# Substitutions in a minibinder against the ribosome-binding ATPase YchF

The starting design was a 69-residue minibinder with three helices, modelled against a largely helical surface of the bacterial ribosome-binding ATPase YchF. All structures and binding effects described here were predicted by computation, and none was measured in a laboratory.

Target sequence: MKVGIVGLPQVGKTTIFTLLTRGRVDTSSWGGGRDAHIGIAEVPDPRLDRLAEIVKPRKTTYATVEYVDLPGLSRGEGKAALEGRSKEMAAYLASLKNVEALLHVVRAFEDPSLPHVEGSVDPARDIGVFELELIFSDLAVIEKRLERLEKDLKKGRSQELEMENEILLRFKAALESEHPLRELELTPEEEKRIRGFTFLSAKPIQLVINVGDQDAAKIDRVVEAFGLQKQAAMPNVGITAVCGKIESEIASLPPEDARLFMEDFGLPDNAVDRIIQHSYDLLGVFSYYTAGEPEARAWTIPKGTTAVKAAGVIHTDIEKGFIKAEVVAYDDMVGLGSFPAAKAKGVLRLEGKEYRVQEGDVILFRFNV

Starting design: MRIYFNADGFIRLLQNKDDGDVVDALAELREILDEFVDDDDDDDGDDDDILKRYYKYMLKFFMRYLLFR

Predicted starting complex, target first:
Amino acid sequence: MKVGIVGLPQVGKTTIFTLLTRGRVDTSSWGGGRDAHIGIAEVPDPRLDRLAEIVKPRKTTYATVEYVDLPGLSRGEGKAALEGRSKEMAAYLASLKNVEALLHVVRAFEDPSLPHVEGSVDPARDIGVFELELIFSDLAVIEKRLERLEKDLKKGRSQELEMENEILLRFKAALESEHPLRELELTPEEEKRIRGFTFLSAKPIQLVINVGDQDAAKIDRVVEAFGLQKQAAMPNVGITAVCGKIESEIASLPPEDARLFMEDFGLPDNAVDRIIQHSYDLLGVFSYYTAGEPEARAWTIPKGTTAVKAAGVIHTDIEKGFIKAEVVAYDDMVGLGSFPAAKAKGVLRLEGKEYRVQEGDVILFRFNV
Amino acid sequence: MRIYFNADGFIRLLQNKDDGDVVDALAELREILDEFVDDDDDDDGDDDDILKRYYKYMLKFFMRYLLFR
Repeated sequence: MKVGIVGLPQVGKTTIFTLLTRGRVDTSSWGGGRDAHIGIAEVPDPRLDRLAEIVKPRKTTYATVEYVDLPGLSRGEGKAALEGRSKEMAAYLASLKNVEALLHVVRAFEDPSLPHVEGSVDPARDIGVFELELIFSDLAVIEKRLERLEKDLKKGRSQELEMENEILLRFKAALESEHPLRELELTPEEEKRIRGFTFLSAKPIQLVINVGDQDAAKIDRVVEAFGLQKQAAMPNVGITAVCGKIESEIASLPPEDARLFMEDFGLPDNAVDRIIQHSYDLLGVFSYYTAGEPEARAWTIPKGTTAVKAAGVIHTDIEKGFIKAEVVAYDDMVGLGSFPAAKAKGVLRLEGKEYRVQEGDVILFRFNV
Repeated sequence: MRIYFNADGFIRLLQNKDDGDVVDALAELREILDEFVDDDDDDDGDDDDILKRYYKYMLKFFMRYLLFR
């Protein structure tokens, strides 16, 4: 599950990437022929921490989010530079299709030593302009597909093609009115149909507002302080504020010193951890747990996953040989301390293949080898 | 006027107080669109066609901006 980090030059994008990944960077080549930094962030998980205190496993394994620090576009001038810019733009837009969500780093700090676009800091403007890039890309794709559909429908009518045509016309109208597709209420059928297009303006987006040192007090009220009420009201949009400079200084300190420093500045606890948790939620996934003496582990599944499919995330053999799931809710597991105690209290449940796993479920799968 | 056909360029155009500079930028964009190969053939470069449509929508946006400013 990949989250693409985007932003204008000089917004602190690399600083945020480093904070999220804690410096764990993989330079593996990124699809589309562009080099990108890929980092893995462990998802902060107080439930897993508590389960590990109870079970005392030899190993604790957290869920992860992959962050991709996408390279920005080069600046260029004139017709010759513009021709090369067109190919670079196409490659950039293609790279955005390879992530499931976007993390948009938005500058809200003044720094005379850092150049910025046209000398002004305006988060709402910068958010809107990036959205227009996504909207124009999606409009281009939809327009070309609609032209192809017009030809195909003349050759022979199909219920599938007619439904696609109607959906795309509705999408085109919304995009032409400057509404990204993530704002639309889509039926499950419509969501399924758009999946193959990988529309950029349909992707969930997390806005990370990077404020300056002197604006640390505004972190708790960033929406009001920077006029982001419109963005905060949109579905599939998250907003978090952070002071990337202060957080970088904190990250270089021992934990005891870091805590004192945060208290001095009046900073929210674990701002970086909250960004990671938000990304996990925006990806439409959650965790269930296995907890035993060898390992306590968080397993990532999409919302609505059945027990048999959740077993397959561990191993295909457990899915194939599935007999039943022994399930204890997190609160019961913490309160009673073990599966035997939960069984004795009658809160251990036996669930079949079609049980929809709930967030926080602690599960022991029973299966044939 | 420098033209960046991406987010930077949009920010520069939206912040520009001189309508002459905006008109010059749009004229330059129109010249670029005229230089794209007209694609009526199914076997050509799909990436170039998508980019032509992308820039066409960008031009439409900025023409609306000038009309309702």

Binder helix 3 laid I50, Y54, Y57, M58 and F61 along a mostly nonpolar stretch of the target that included L132, F136, L139, A140 and V141. Beside it, binder R53 formed salt bridges with target E143 and E147, and binder D46 and D49 paired with target K144. Helix 1 lay over target V129, helix 2 met target K79 and L82, and the N-terminal loop reached target R75 and E77. This design served as the first lead.

1. The E31D+I50V+Y55H mutant was built from the starting design and was predicted to be the weaker binder. Binder I50 had rested against target A140, V141 and K144, whereas E31 and Y55 had only grazed target K79 and M89, respectively. The mutant could not be placed reliably on the target, so its contacts were unknown. The shorter valine may have covered the nonpolar surface less well, but the three substitutions were not separated here. None was kept.

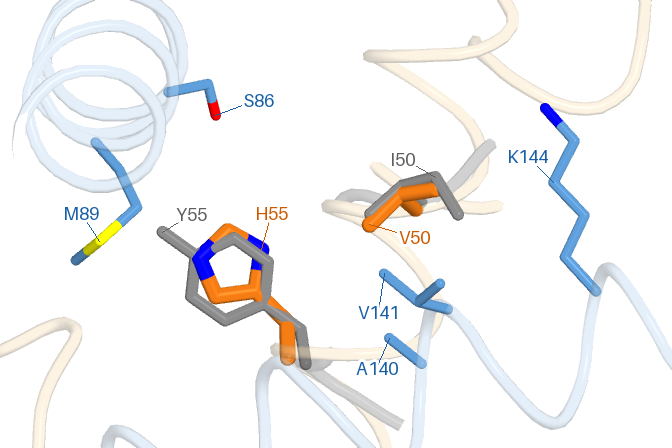
I50V and Y55H near target S86, M89, A140, V141 and K144, with old side chains in gray, new ones in orange and target residues in blue. The close-ups each come from a single predicted structure, whose polar contacts are dashed; a bond that most other predictions lack is treated as absent in the text.

2. Given R53Q, the mutant was expected to fall short of the current lead in binding. On helix 3, R53 had lain against target A140 and K144 while its charged tip paired with E143 and E147. Glutamine is shorter and neutral, so it can form hydrogen bonds but no salt bridges. No dependable binding arrangement emerged, leaving the loss of charge pairing as a plausible but unconfirmed cause. The starting design remained the lead.

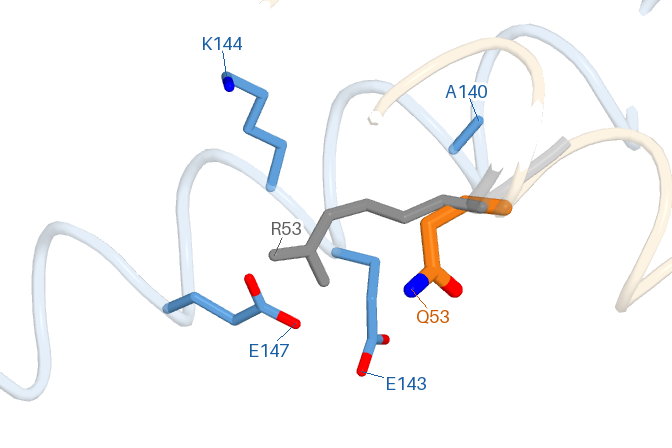
R53Q beside target A140, E143, K144 and E147.

3. The Y4E+I50F+Y65K mutant engaged the target far more strongly in the model than the current lead did. In the binder's N-terminal loop, E4 kept the tyrosine's contact with target R75 and added a salt bridge to it. On helix 3, F50 retained target A140 and V141, gave up K144, and extended to A90, L93 and S137, spanning two target helices. Binder K65 paired with target E178, where Y65 had made no lasting contact.

The binder also shifted, bringing its I32 against target K79 and taking its Y57 off target F136. Better charge matching and broader nonpolar coverage probably contributed, although no single substitution could be credited. This mutant became the current lead.

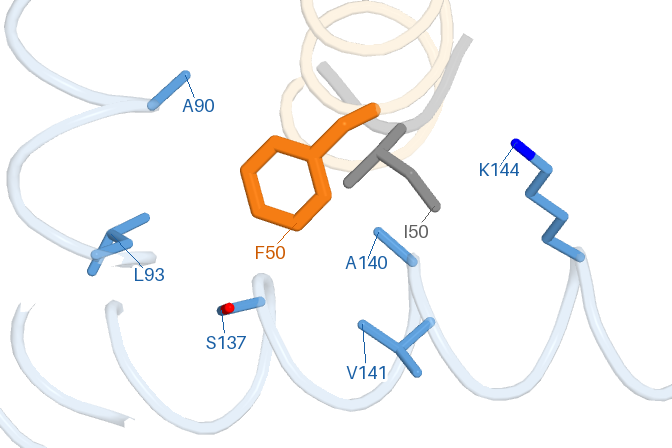
I50F among target A90, L93, S137, A140, V141 and K144.

4. For F36I, predicted binding held about steady. On binder helix 2, F36 had only brushed target S86, and I36 made no persistent contact. The aromatic ring therefore appeared to add little at this edge of the interface. The substitution was not carried forward.

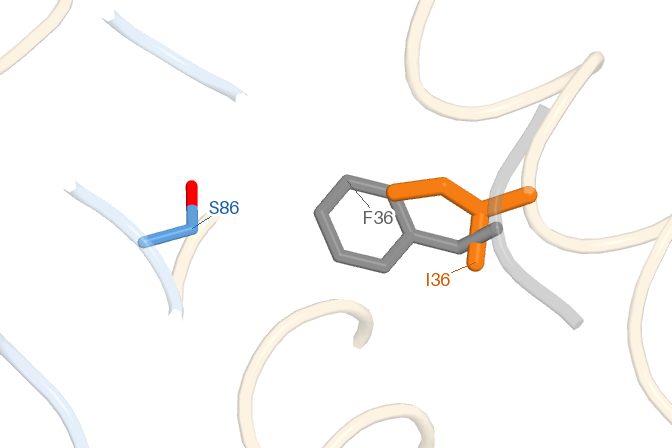
F36I near target S86.

5. The R53Y mutant, made from the current lead, was computed to be the weaker binder of the two. Binder Y53 lay against target A140, E143 and K144 and formed a hydrogen bond with E147, but the arginine's salt bridges to E143 and E147 were gone. Elsewhere, binder A7 gained contact with target E133, while binder I32 left target K79. In this background, a neutral ring seemed an incomplete replacement for a positive charge facing two glutamates. R53 was retained.

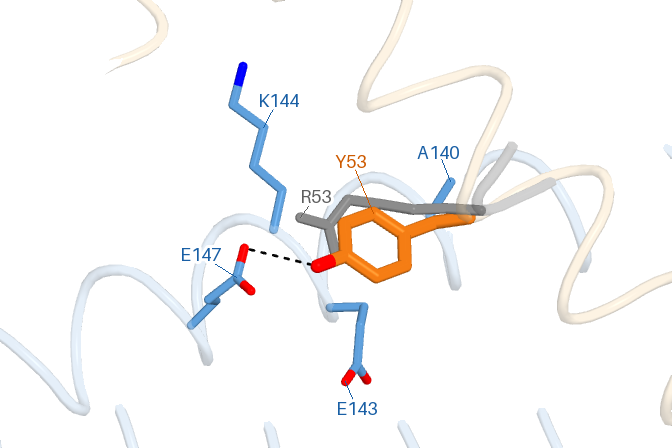
R53Y with target A140, E143, K144 and E147.

6. With L29N+E35D+Y54W, the mutant was expected to bind less well than the current lead. On binder helix 2, N29 lost the leucine's marginal contact with target L82, and D35 preserved the salt bridge to target K79. On helix 3, W54 kept the tyrosine's contacts with target L93, E133, F136 and S137, adding M89 and a hydrogen bond to the E133 backbone.

These contacts did not readily explain the decline. The larger ring may have fitted awkwardly, or the polar asparagine may have disturbed the binder's own packing. The lead was unchanged.

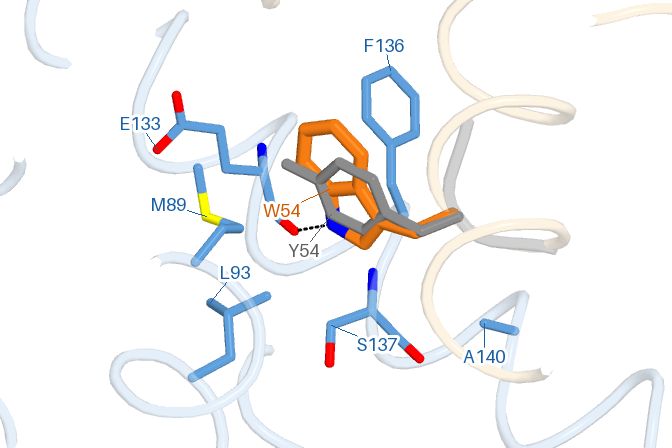
Y54W among target M89, L93, E133, F136, S137 and A140.

7. The A7P+E28Q+F61Y mutant was predicted to engage the target less strongly than the current lead. Binder A7 had lightly touched target V129, L132, E133 and F136, whereas P7 lay against M89. Binder Q28 lost a faint contact with target K79, and Y61 met target L132, F136 and E178 just as F61 had. Proline restricts the backbone and lacks an amide hydrogen, so it may have altered the seating of helix 1, though its effect was not isolated. All three substitutions were discarded.

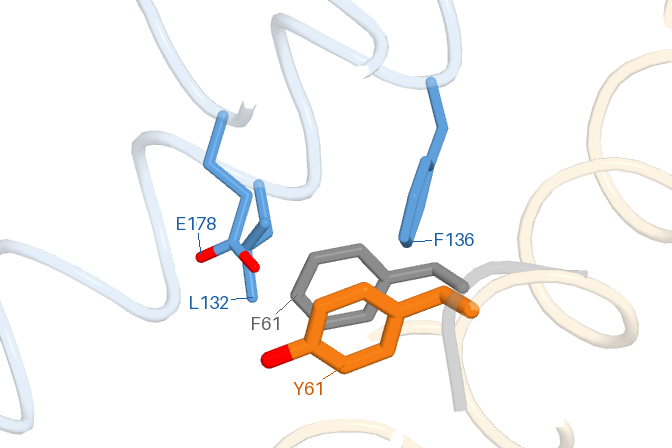
F61Y beside target L132, F136 and E178.

8. For Y55H alone, computed binding deteriorated. On binder helix 3, Y55 had rested on target L82, and H55 touched both L82 and S86. Farther away, binder E4 lost its salt bridge with target R75 and approached the like-charged E77, while binder D8 paired with R75. The smaller, more polar ring may have been a poorer partner for leucine, or the rearranged charges may have carried the cost. Y55 stayed in the lead.

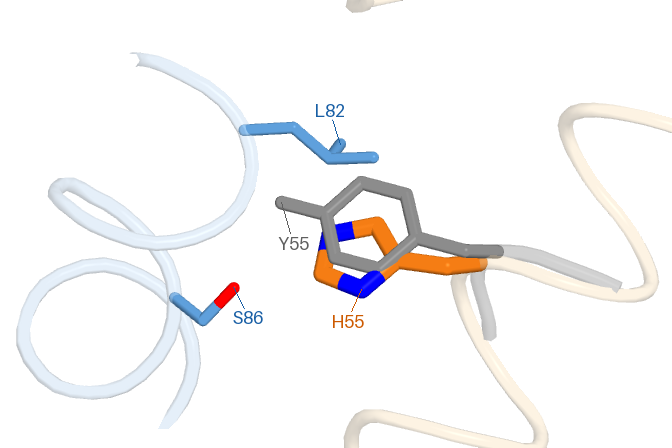
Y55H near target L82 and S86.

9. The Y54P mutant was derived from the current lead and was by far the weaker binder in the prediction. Binder Y54 had sat centrally, against target L93, E133, F136 and S137, and the mutant had no reliable placement. Proline removed the aromatic ring and probably also distorted helix 3, which carried much of the interface. It was not kept.

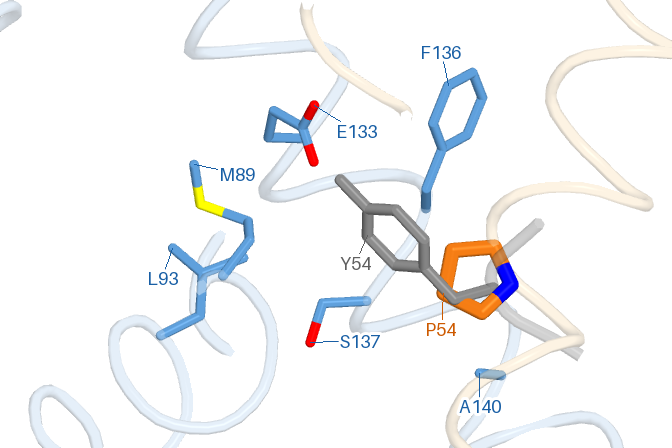
Y54P with target M89, L93, E133, F136, S137 and A140.

10. Given M1F+L29R+Y54R, binding was expected to fall below that of the current lead. Binder position 1 made no stable target contact before or after, and R29 lost the leucine's light touch on target L82. Binder R54 still lay against target L93, F136 and S137, and it formed a salt bridge with E133 and a hydrogen bond to that residue's backbone. Placing a charge among largely nonpolar neighbours may have cost more than these bonds returned, although the other substitutions could also have been responsible. The mutant was set aside.

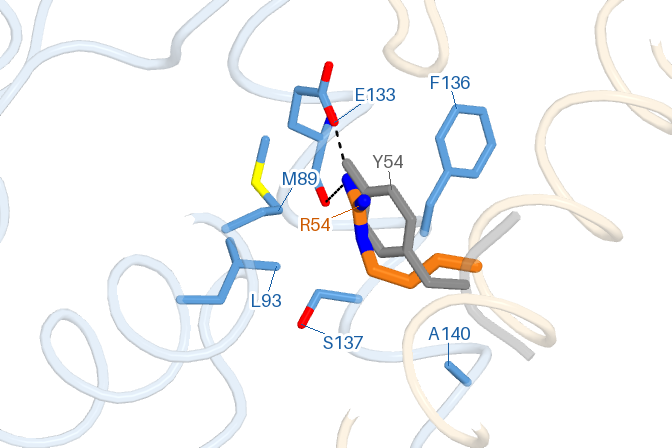
Y54R among target M89, L93, E133, F136, S137 and A140.

11. The D46E mutant, as modelled, engaged the target about as strongly as the current lead did. On binder helix 3, D46 had formed a salt bridge with target K144, whereas the longer E46 found no consistent partner. Binder D47 also lost contact with target A90. The salt bridge thus appeared dispensable, as ion pairs exposed to water often are. The lead kept D46.

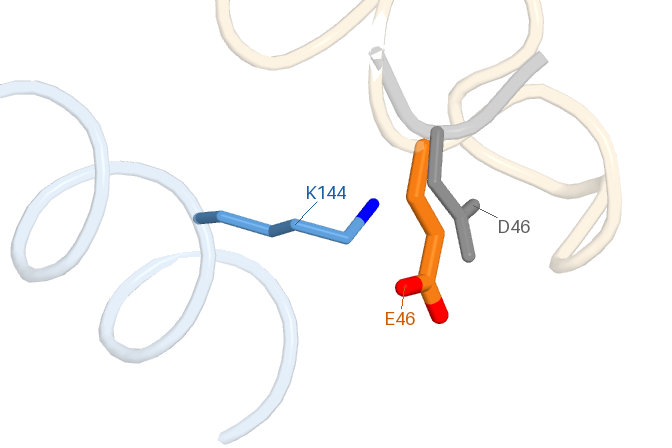
D46E near target K144.

12. For Q15N, predicted binding declined. On binder helix 1, Q15 had skimmed target D122 and R125, and N15 made similarly faint contact with E118 and R125. Binder D47 again left target A90, while some close approaches between like charges disappeared. The contacts offered no clear explanation, although asparagine's shorter reach may have limited hydrogen bonding to this polar patch. Q15 was retained.

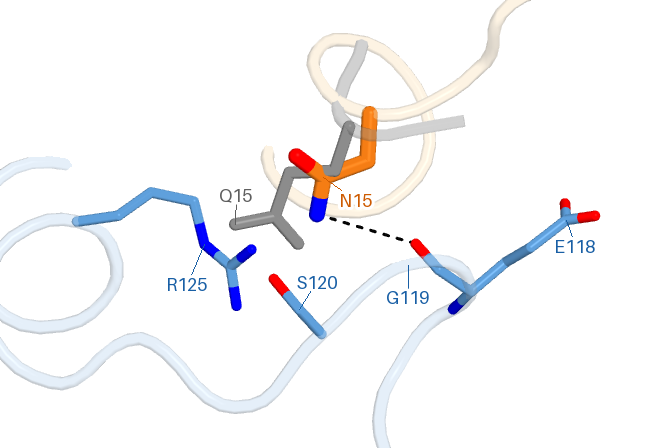
Q15N near target E118, G119, S120 and R125, with the earlier binder superimposed on the new pose.

13. The L13A mutant was built from the current lead and was predicted to be the stronger binder. Neither leucine nor alanine at this helix 1 position held a contact with the target, but nearby binder residues gained some. A7 settled against target V129, R12 lay along target R125, and Q15 formed a hydrogen bond with target D122. On helix 3, F50 lost target A90. The benefit was presumably indirect, with the small, helix-favoring alanine letting helix 1 sit more closely on the target. This mutant became the current lead.

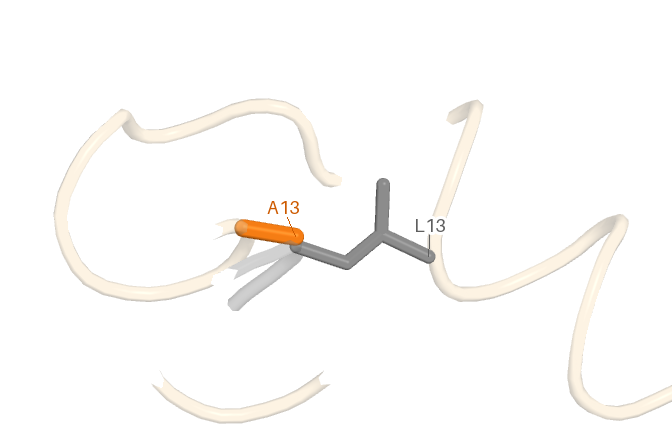
L13A, with no target residue close enough to be drawn.

14. With V37W, the mutant was expected to fall far short of the current lead in binding. Position 37 on binder helix 2 had no sustained target contact with either side chain. Nevertheless, binder A7 came away from target V129 and L132, and binder R12 exchanged its hydrogen bond to the target V117 backbone for a salt bridge with E118. Binder D8 also moved near that like-charged glutamate. The bulky tryptophan may have disrupted packing within the binder and so displaced helix 1. It was rejected.

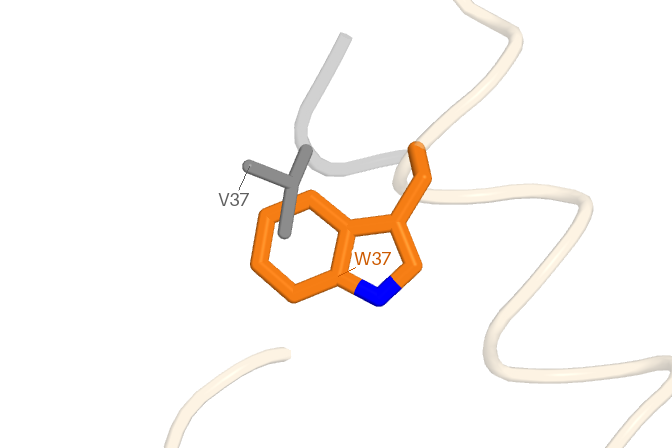
V37W, with no target residue within drawing range.

15. The I11V+F36I+R53Y mutant was computed to engage the target about as strongly as the current lead. Binder V11 kept target R125 and V129 but no longer reached L132, and I36 lost the phenylalanine's contact with target E83. Binder Y53 again replaced the salt bridges to target E143 and E147 with packing and a hydrogen bond to E147. Since R53Y alone had been unfavorable in mutant 5, the accompanying substitutions or the L13A background may have offset its cost. The lead did not change.

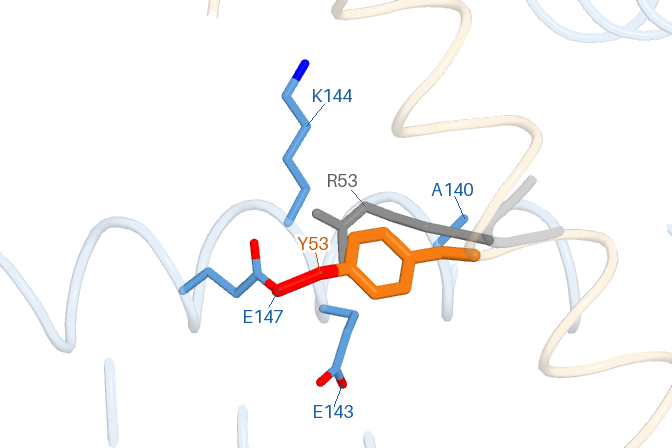
R53Y alongside target A140, E143, K144 and E147.

The best design overall was mutant 13, which carried Y4E+L13A+I50F+Y65K. Its interface was modelled with confidence, and it was predicted to bind far better than the starting design.

Final design: MRIEFNADGFIRALQNKDDGDVVDALAELREILDEFVDDDDDDDGDDDDFLKRYYKYMLKFFMRKLLFR

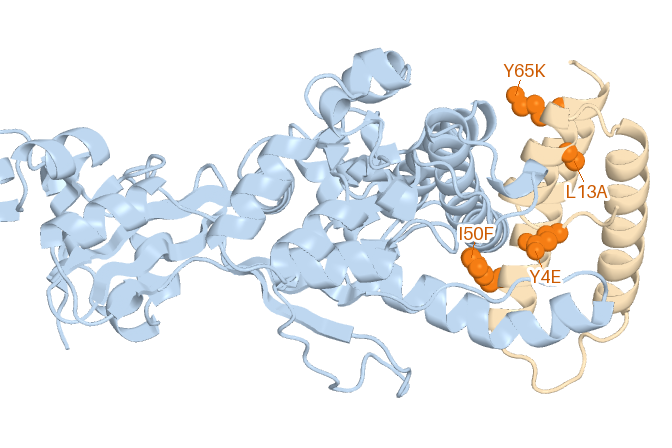
The whole final complex, with the target in pale blue, the binder in pale orange and side chains that differ from the start as orange spheres.

Taken together, the predictions favored an aromatic face on binder helix 3 over the target's nonpolar surface. F50 bridged target L93 and V141, Y54 met M89, F136 and S137, and Y55 rested on L82, with binder Y57, M58, F61 and F62 covering the area around target F136 and L139. Complementary charges bordered this face, with binder E4 opposite target R75, R53 opposite E143 and E147, and K65 opposite E178. The support for E4, F50 and K65 applied to them only as a group. On helix 1, the models preferred a small alanine at position 13 and glutamine over asparagine at 15, whereas F36I and D46E made little difference.

The predictions most strongly disfavored proline at binder position 54 and tryptophan at 37, even though the latter lay outside the interface. They also weighed against histidine at 55, every mutant that replaced Y54, and either neutral replacement of R53 when made alone. Added contacts did not reliably improve modelled binding, and the favored design kept aromatic rings on the nonpolar patch and opposite charges at its rim.